# Binder variants against the molybdopterin synthase sulfur carrier subunit

The target is the molybdopterin synthase sulfur carrier subunit from Methanobacteriales.

Target sequence: MVNVKFLARFRDITGKRSVSIEHNGSISDLMNTLTEKYGNEFKDALFDKKGNLRDYMKIIVNGEDVESNGGLESNVENNDEVVIFQTIAGG

Starting minibinder: STFADLSPELQTRSLNLMRAFARNVFGFSEEDTSRASEIVRAQNPSLEDLAKAFFDALAEIEREKGEPRVGATEMRAARNVVRGQLRKLLQ

Co-folded model of the target and the binder:
Amino acid sequence: MVNVKFLARFRDITGKRSVSIEHNGSISDLMNTLTEKYGNEFKDALFDKKGNLRDYMKIIVNGEDVESNGGLESNVENNDEVVIFQTIAGG
Amino acid sequence: STFADLSPELQTRSLNLMRAFARNVFGFSEEDTSRASEIVRAQNPSLEDLAKAFFDALAEIEREKGEPRVGATEMRAARNVVRGQLRKLLQ
């Protein structure tokens, strides 16, 4: 089980603070699973029209920013904690 | 070096960065973020611990008020993101 925690806009979109998801695969696969579960509003909040993760998105796995630690293709392990939010620090 | 060693301008800018993050990402009130800033000033943390001190103060304020809206995992993720942002500001 992977524990996903939502902050900011993602709490509003999902109506939840957190979910536990059965998942085996990459962070990218997990994000796709979440977009399937929560629909286009979730997908559009994460990704631009080209399918790239938006610059202000933060995905934090066990306290480490995924962009600094293997990127979206890195795998998620059982019992990993994933935090998803849009940061204010665009610049 | 400690928070008090910063110029008054950098003291204000660093606190405002953390307060804006807490308001926009976590939904804390202006009052609570102001209280956290006062606690940080009184504690005079090292620059390395500045984000930790601020978000620990917010966690304490949330405990005083009852059910926390933000868990330990989310606070740790925020602390790590904000520490990187402060590092850029203060270099």
């Amino acid at each position: 089980m992977v524990n996903v925690k939502f902050l900011a806009r993602f709490r509003d979109i999902t109506g939840k603070r957190s979910v536990s998801i059965e998942h085996n695969g990459s962070i990218s696969d997990l994000m796709n699973t979440l977009t399937e579960k929560y629909g286009n509003e979730f997908k559009d909040a994460l990704f631009d029209k080209k399918g790239n993760l938006r610059d202000y998105m933060k995905i934090i796995v066990n306290g480490e920013d995924v962009e600094s630690n293997g990127g979206l293709e890195s795998n998620v392990e059982n019992n990993d904690e994933v935090v998803i939010f849009q940061t204010i620090a665009g610049g | 070096s400690t928070f008090a060693d910063l110029s008054p301008e950098l003291q204000t800018r660093s606190l405002n960065l953390m307060r804006a993050f807490a308001r926009n990402v976590f939904g804390f009130s202006e009052e609570d973020t102001s209280r956290a800033s006062e606690i940080v000033r009184a504690q005079n943390p090292s620059l390395e611990d500045l984000a930790k001190a601020f978000f620990d103060a917010l966690a304490e304020i949330e405990r005083e008020k009852g059910e926390p809206r933000v868990g330990a995992t989310e606070m740790r993720a925020a602390r790590n993101v904000v520490r990187g942002q402060l590092r850029k500001l203060l270099q």

Every structure and binding outcome here comes from prediction, and none from measurement.

## Step 1: F26→L + T73→V

Q: In the starting binder, the first parent, F26 (helix 1) rests on target L7, and T73 (helix 4) on target K5 and E81. What's the verdict on F26→L + T73→V?

A: Favourable: predicted binding improves, and this becomes the parent. Both positions keep their partners, while binder V25 loses target L7. The contacts don't explain the gain.

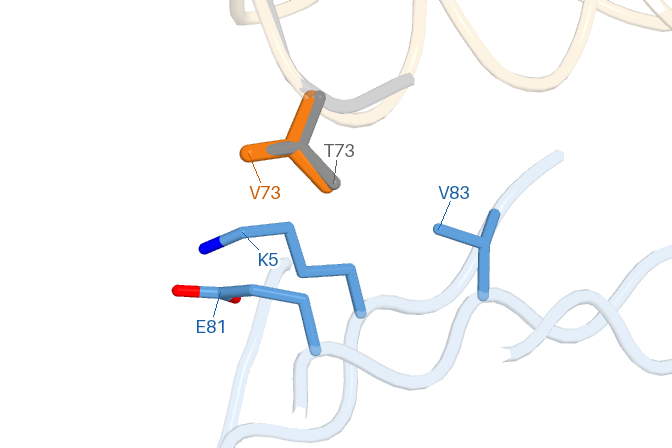
T73→V beside target K5, E81 and V83, with the old side chain gray, the new orange and target residues blue. In every panel, a dashed line is a polar contact in that particular model; only those that persist from model to model count as bonds in the text.

## Step 2: A20→L + F21→Y

Q: In helix 1, A20 grazes target I88, and F21 lies against target F85 and I88. Does A20→L + F21→Y do anything to binding?

A: Yes, it weakens predicted binding, so the parent stays. L20 meets target I88, while Y21 leaves target F85 and hydrogen-bonds to T87. The added bulk may fit this target loop poorly.

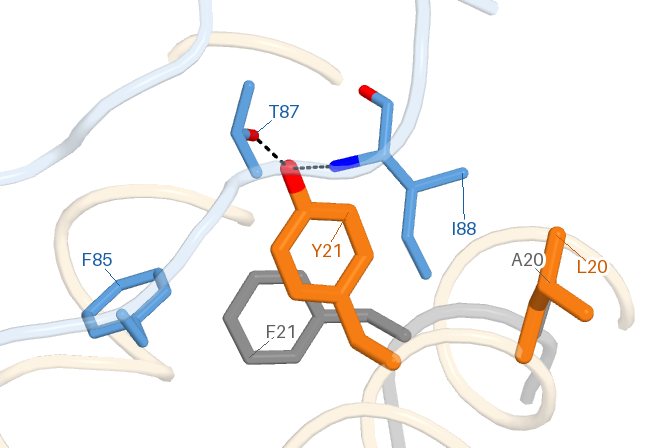
F21→Y + A20→L with target F85, T87 and I88.

## Step 3: R69→D + V73→K

Q: The backbone of binder loop residue R69 hydrogen-bonds to target R11, and V73 touches target K5 and E81. What's the effect of R69→D + V73→K?

A: Negative, and strongly so in the prediction. The parent stays. The variant cannot be placed reliably, so disruption by either charge change is only a guess.

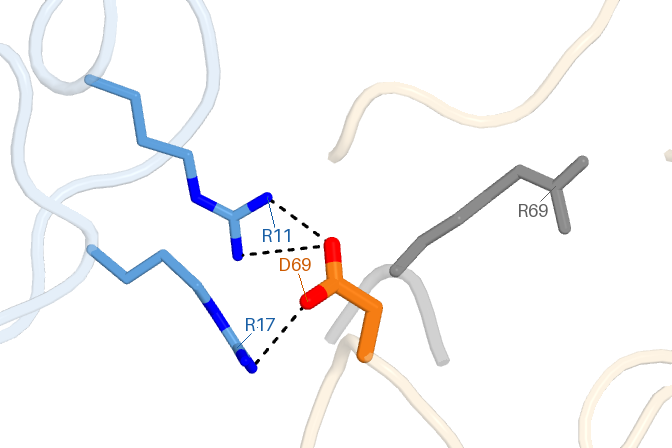
R69→D with target R11 and R17.

## Step 4: V73→Y + N80→S

Q: On helix 4, V73 contacts target K5 and E81, and N80 hydrogen-bonds to the backbone of target G63. Does V73→Y + N80→S outperform the parent?

A: No, it is predicted to underperform badly and is dropped. No dependable complex emerges. Tyrosine may be too large, or serine too short to reach the target backbone.

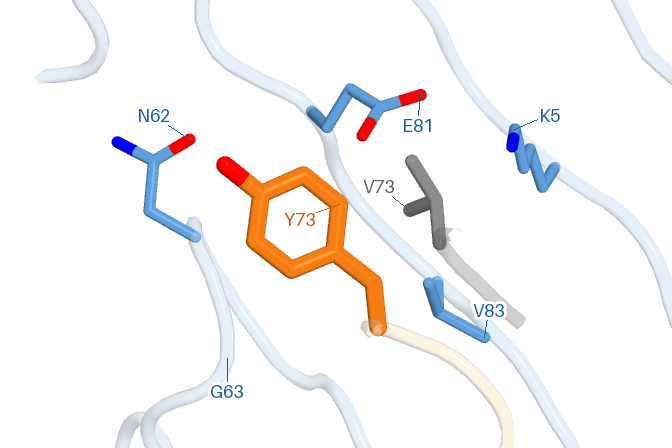
V73→Y with target K5, E81 and V83.

## Step 5: E74→Q + A77→W

Q: Helix 4's E74 touches target K5 and L7 and forms a salt bridge with R11; binder A77 sits against target I60 and V83. With E74→Q + A77→W, would the complex be more or less stable?

A: Far less stable, as modelled, so the parent stays. The binding geometry is uncertain, but tryptophan plausibly overfills alanine's space against the target's strands, and the lost charge may contribute.

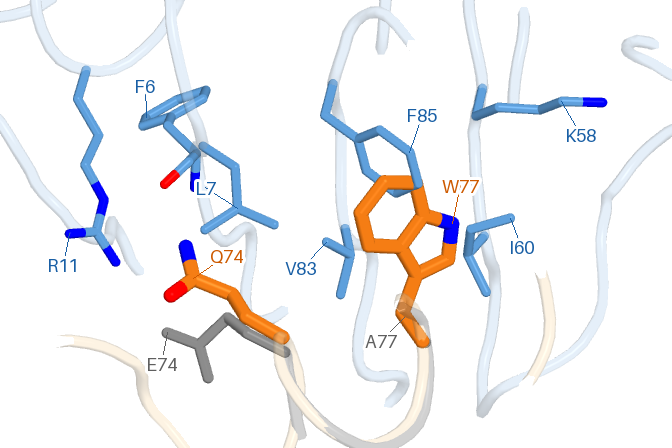
E74→Q + A77→W laid onto the parent's pose, with target L7, R11, I60 and V83.

## Step 6: L17→K + E74→H

Q: L17 in helix 1 brushes target I88, while E74 meets target K5, L7 and R11. Is binding preserved, improved or reduced following L17→K + E74→H?

A: Predicted binding is greatly reduced, and the parent stays. There are no trustworthy contacts to read. Adding a positive charge and removing a negative one may suit this basic target surface poorly.

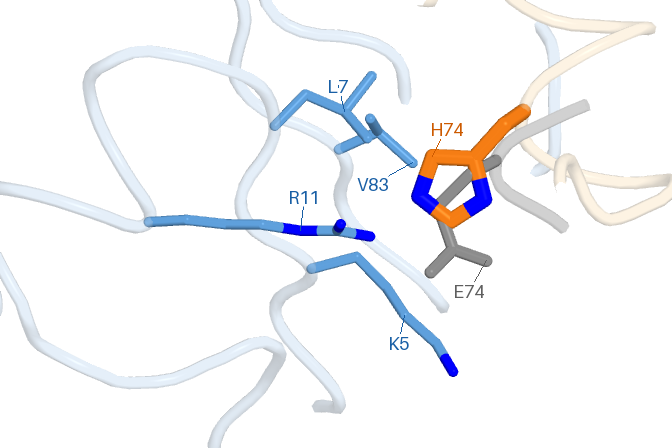
E74→H with target K5, L7, R11 and V83.

## Step 7: V25→Y + P68→Y

Q: V25 in helix 1 leans on target F85, and the backbone of binder loop residue P68 hydrogen-bonds to target R17. What's the verdict on V25→Y + P68→Y?

A: Very unfavourable, with much weaker predicted binding and no reliable placement. The parent stays. Crowding at position 25 or losing proline's rigidity could be responsible.

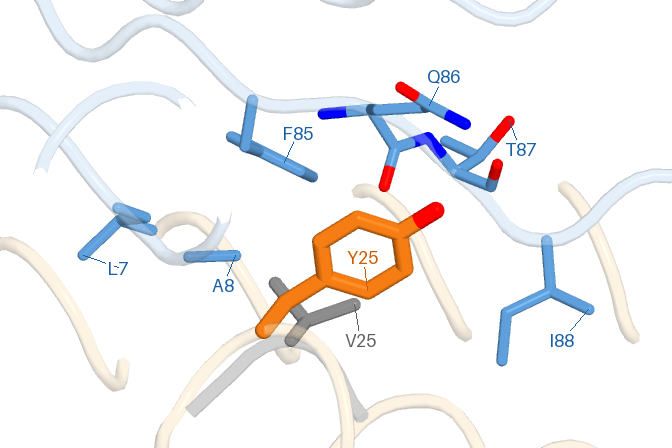
V25→Y with target L7, A8, F85 and I88.

## Step 8: V25→F

Q: The parent's V25 still contacts target F85. Does V25→F alone do anything to binding?

A: Yes, it sharply weakens predicted binding and is dropped. The complex is uncertain, but one aromatic replacement here suffices for the loss. Since both residues are hydrophobic, size or shape is the likely problem.

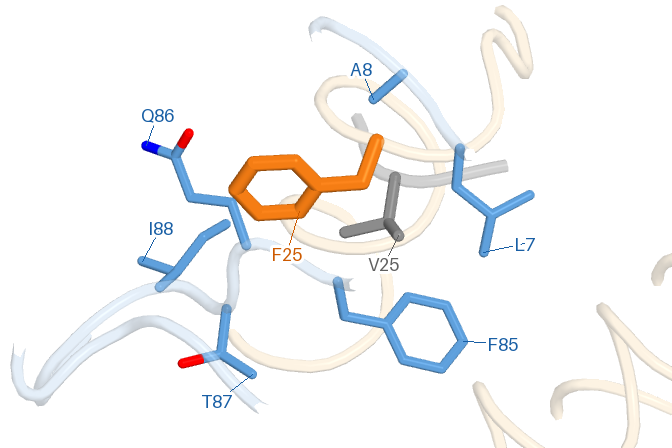
V25→F with target L7, A8, F85 and I88.

## Step 9: N24→Q + A78→V

Q: N24 in helix 1 touches target I88, whereas A78 in helix 4 has no consistent partner. What's the effect of N24→Q + A78→V?

A: Positive for predicted binding, making this the parent. Q24 keeps target I88, and V78 reaches target F85, which binder F21 releases. Binder V25 regains target L7, and R69's backbone bonds to target R17. Valine may fill a hydrophobic gap, though neither replacement is tested alone.

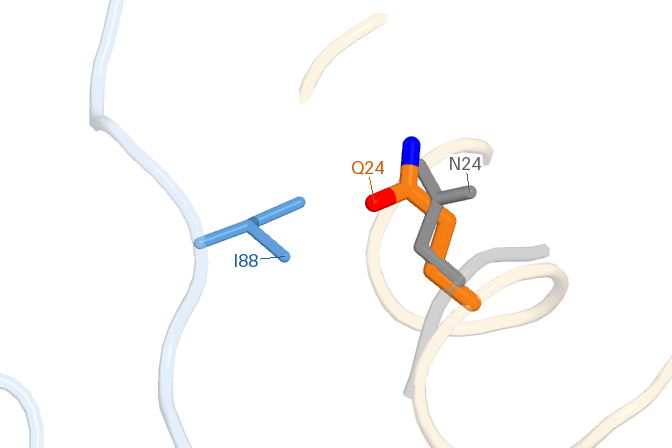
N24→Q with target I88.

## Step 10: R13→G + R69→A

Q: Binder R13 in helix 1 makes no lasting target contact, and R69's backbone bonds to target R17. Does R13→G + R69→A outperform the parent?

A: No, they are predicted to perform alike, and the parent stays. G13 also lacks a partner, and A69 only skims target R17. Neither arginine side chain appears essential.

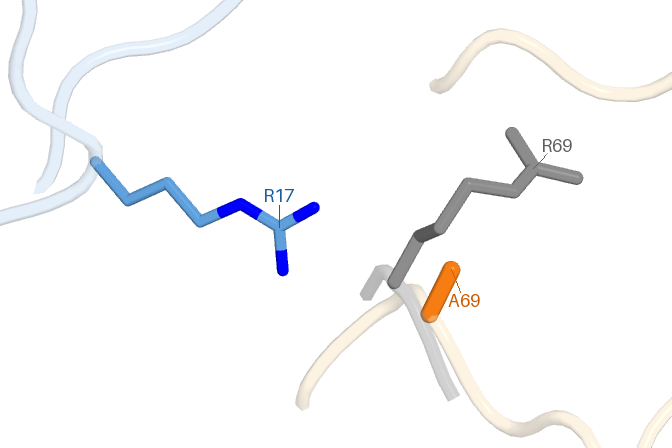
R69→A with target R17.

## Step 11: A20→G + V81→I

Q: Binder A20 grazes target I88, and V81 in helix 4 nestles among target K58, I60 and F85. Would A20→G + V81→I make the complex more or less stable?

A: Less stable, as computed, so the parent stays. G20 still grazes target I88, and I81 adds target D65 to valine's partners. Glycine may loosen the helix, or isoleucine may press a nonpolar group against a charge.

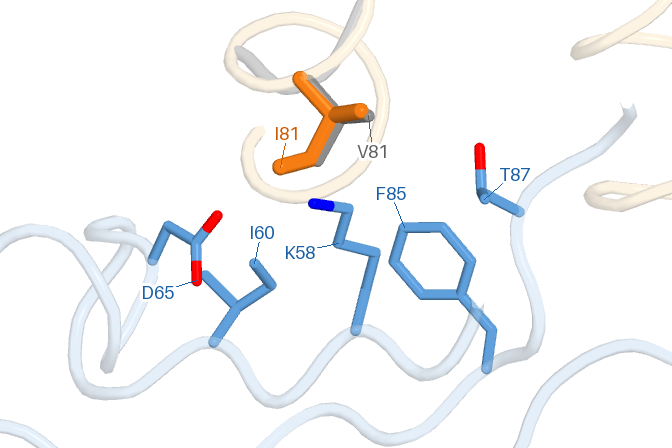
V81→I with target K58, I60, D65 and F85.

## Step 12: E74→Q + N80→H

Q: Binder E74 pairs with target R11, and N80 bonds to target G63's backbone. Is binding preserved, improved or reduced following E74→Q + N80→H?

A: Reduced in the prediction, and the parent stays. Q74 keeps target K5 and L7 without the salt bridge, while H80 merely brushes target I60, G63, E64 and D65. Either lost polar interaction could matter.

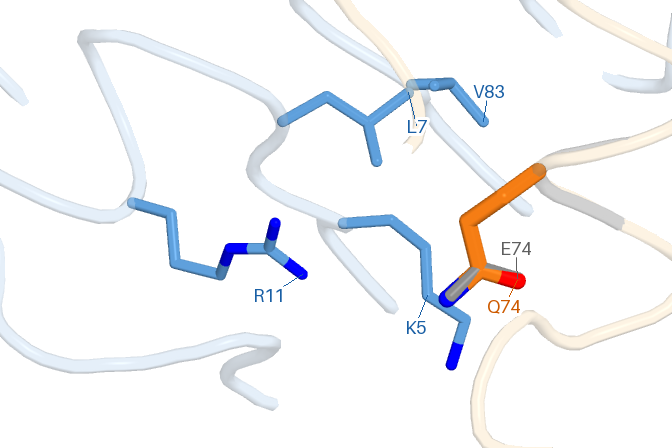
E74→Q with target K5, L7, R11 and V83.

## Step 13: R76→H + A77→Y

Q: On helix 4, R76 lightly touches target N62 and G63, and A77 faces target I60 and V83. What's the verdict on R76→H + A77→Y?

A: Very unfavourable: predicted binding is far weaker, with no dependable arrangement. The parent stays. As with tryptophan, a ring at position 77 probably holds the helix off the target.

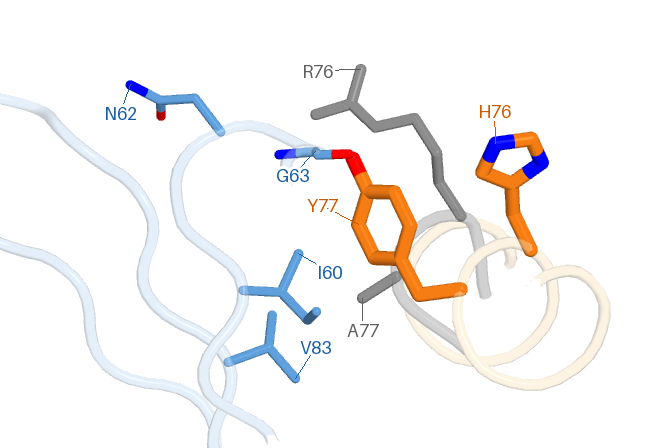
A77→Y + R76→H with target I60, N62, G63 and V83.

## Step 14: L26→V + A77→E

Q: Binder L26 rests on target L7, and A77 on target I60 and V83. Does L26→V + A77→E do anything to binding?

A: Yes, it greatly weakens modelled binding and is dropped. V26 loses steady contact, while E77 remains against the hydrophobic pair, where burying a charge is probably costly. Binder V73, N80 and V81 lose their interactions with target E81, G63 and I60 respectively, suggesting that helix 4 shifts.

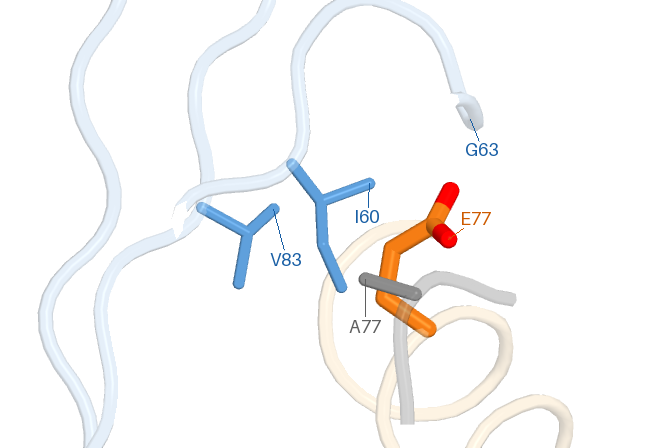
A77→E with target I60, G63 and V83.

## Step 15: R69→Q + R76→H

Q: Binder R69's backbone bonds to target R17, and R76 skims target N62 and G63. What's the effect of R69→Q + R76→H?

A: Neutral for predicted binding, so the parent stays. Q69 keeps the backbone bond, and H76 grazes target G63. This tolerance of histidine points to A77→Y as the likely cause of step 13's loss.

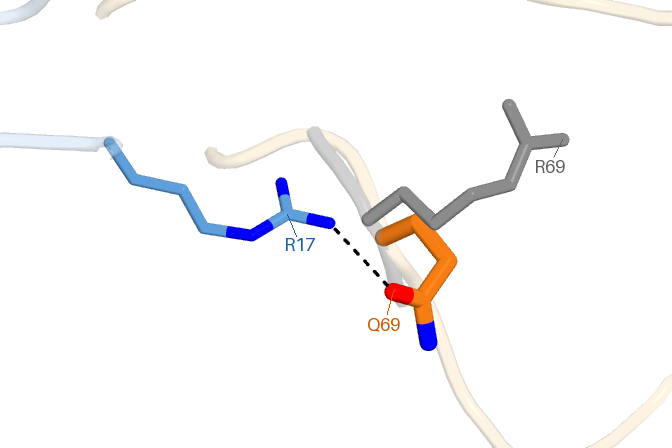
R69→Q with target R17.

## Step 16: F21→N

Q: Binder F21 now lies against only target I88. Does F21→N outperform the parent?

A: Yes, it is predicted to bind better and becomes the parent. N21 still touches target I88 and hydrogen-bonds to its backbone and to T87. A compact amide seems to match this loop's polar groups. Binder A20 settles onto target I88, V81 reaches target T87, and R76 bonds to target N62's backbone. The gain comes despite losing binder R69's backbone bond and E74's salt bridge.

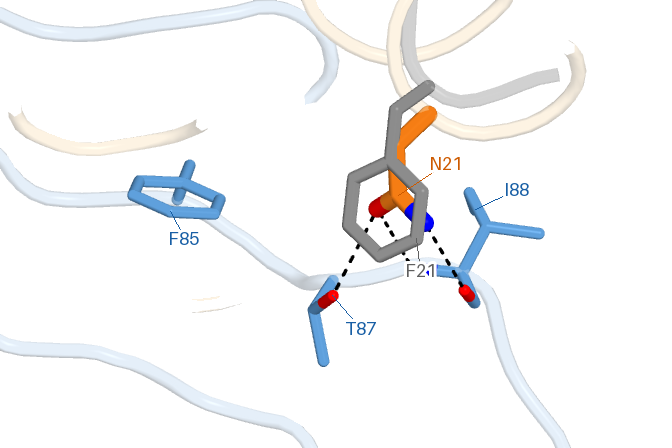
F21→N with target F85, T87 and I88.

## Step 17: N21→Y + R87→K

Q: Binder N21 bonds to target T87 and I88, while binder R87 in helix 4 has no steady partner. Would N21→Y + R87→K make the complex more or less stable?

A: Less stable, as modelled, and the parent stays. Y21 touches both target residues but keeps only the bond to I88's backbone, and binder V81 and Q85 lose target T87. Since K87 also lacks a partner, tyrosine's bulk is the likelier cause.

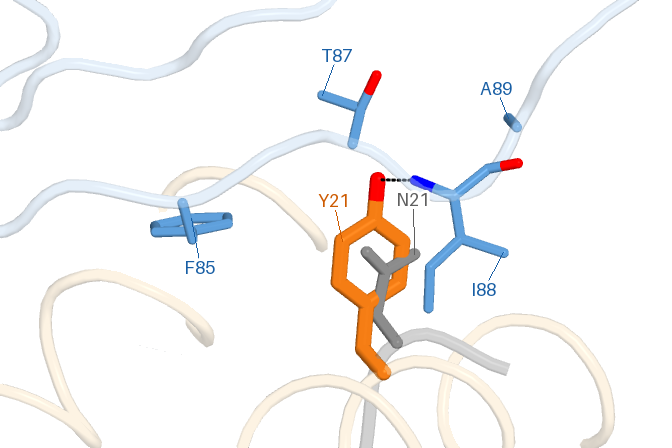
N21→Y with target F85, T87, I88 and A89.

## What this target wants from a binder

The best design, from step 16, carries F21→N + N24→Q + F26→L + T73→V + A78→V. It is predicted to bind far better than the start, with a confidently modelled interface.

Final sequence: STFADLSPELQTRSLNLMRANARQVLGFSEEDTSRASEIVRAQNPSLEDLAKAFFDALAEIEREKGEPRVGAVEMRAVRNVVRGQLRKLLQ

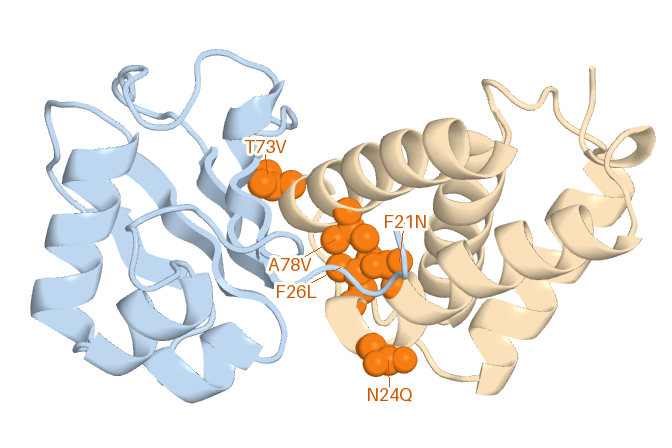
The final complex, with the target pale blue, the binder pale orange and side chains that differ from the start as orange spheres.

The predictions favor compact hydrophobic side chains against the target's strands: binder A77 on target I60 and V83, binder V25, V78 and V81 around target F85, and binder V73 beside target K5 and E81. Binder E74 lies on target K5 and L7. Every variant replacing it fares worse, though always with a second replacement.

Along the target's loops, they favor hydrogen-bonding side chains: binder N21 and Q85 to target T87, and binder N21, R76 and N80 to the backbones of target I88, N62 and G63 respectively. Binder A20 and Q24 cover target I88, and binder L17 meets target A89.

They argue against aromatic rings at binder position 25 and prefer asparagine to a ring at 21. Paired replacements also suggest avoiding bulk or negative charge at 77 and, less certainly, large side chains at 73.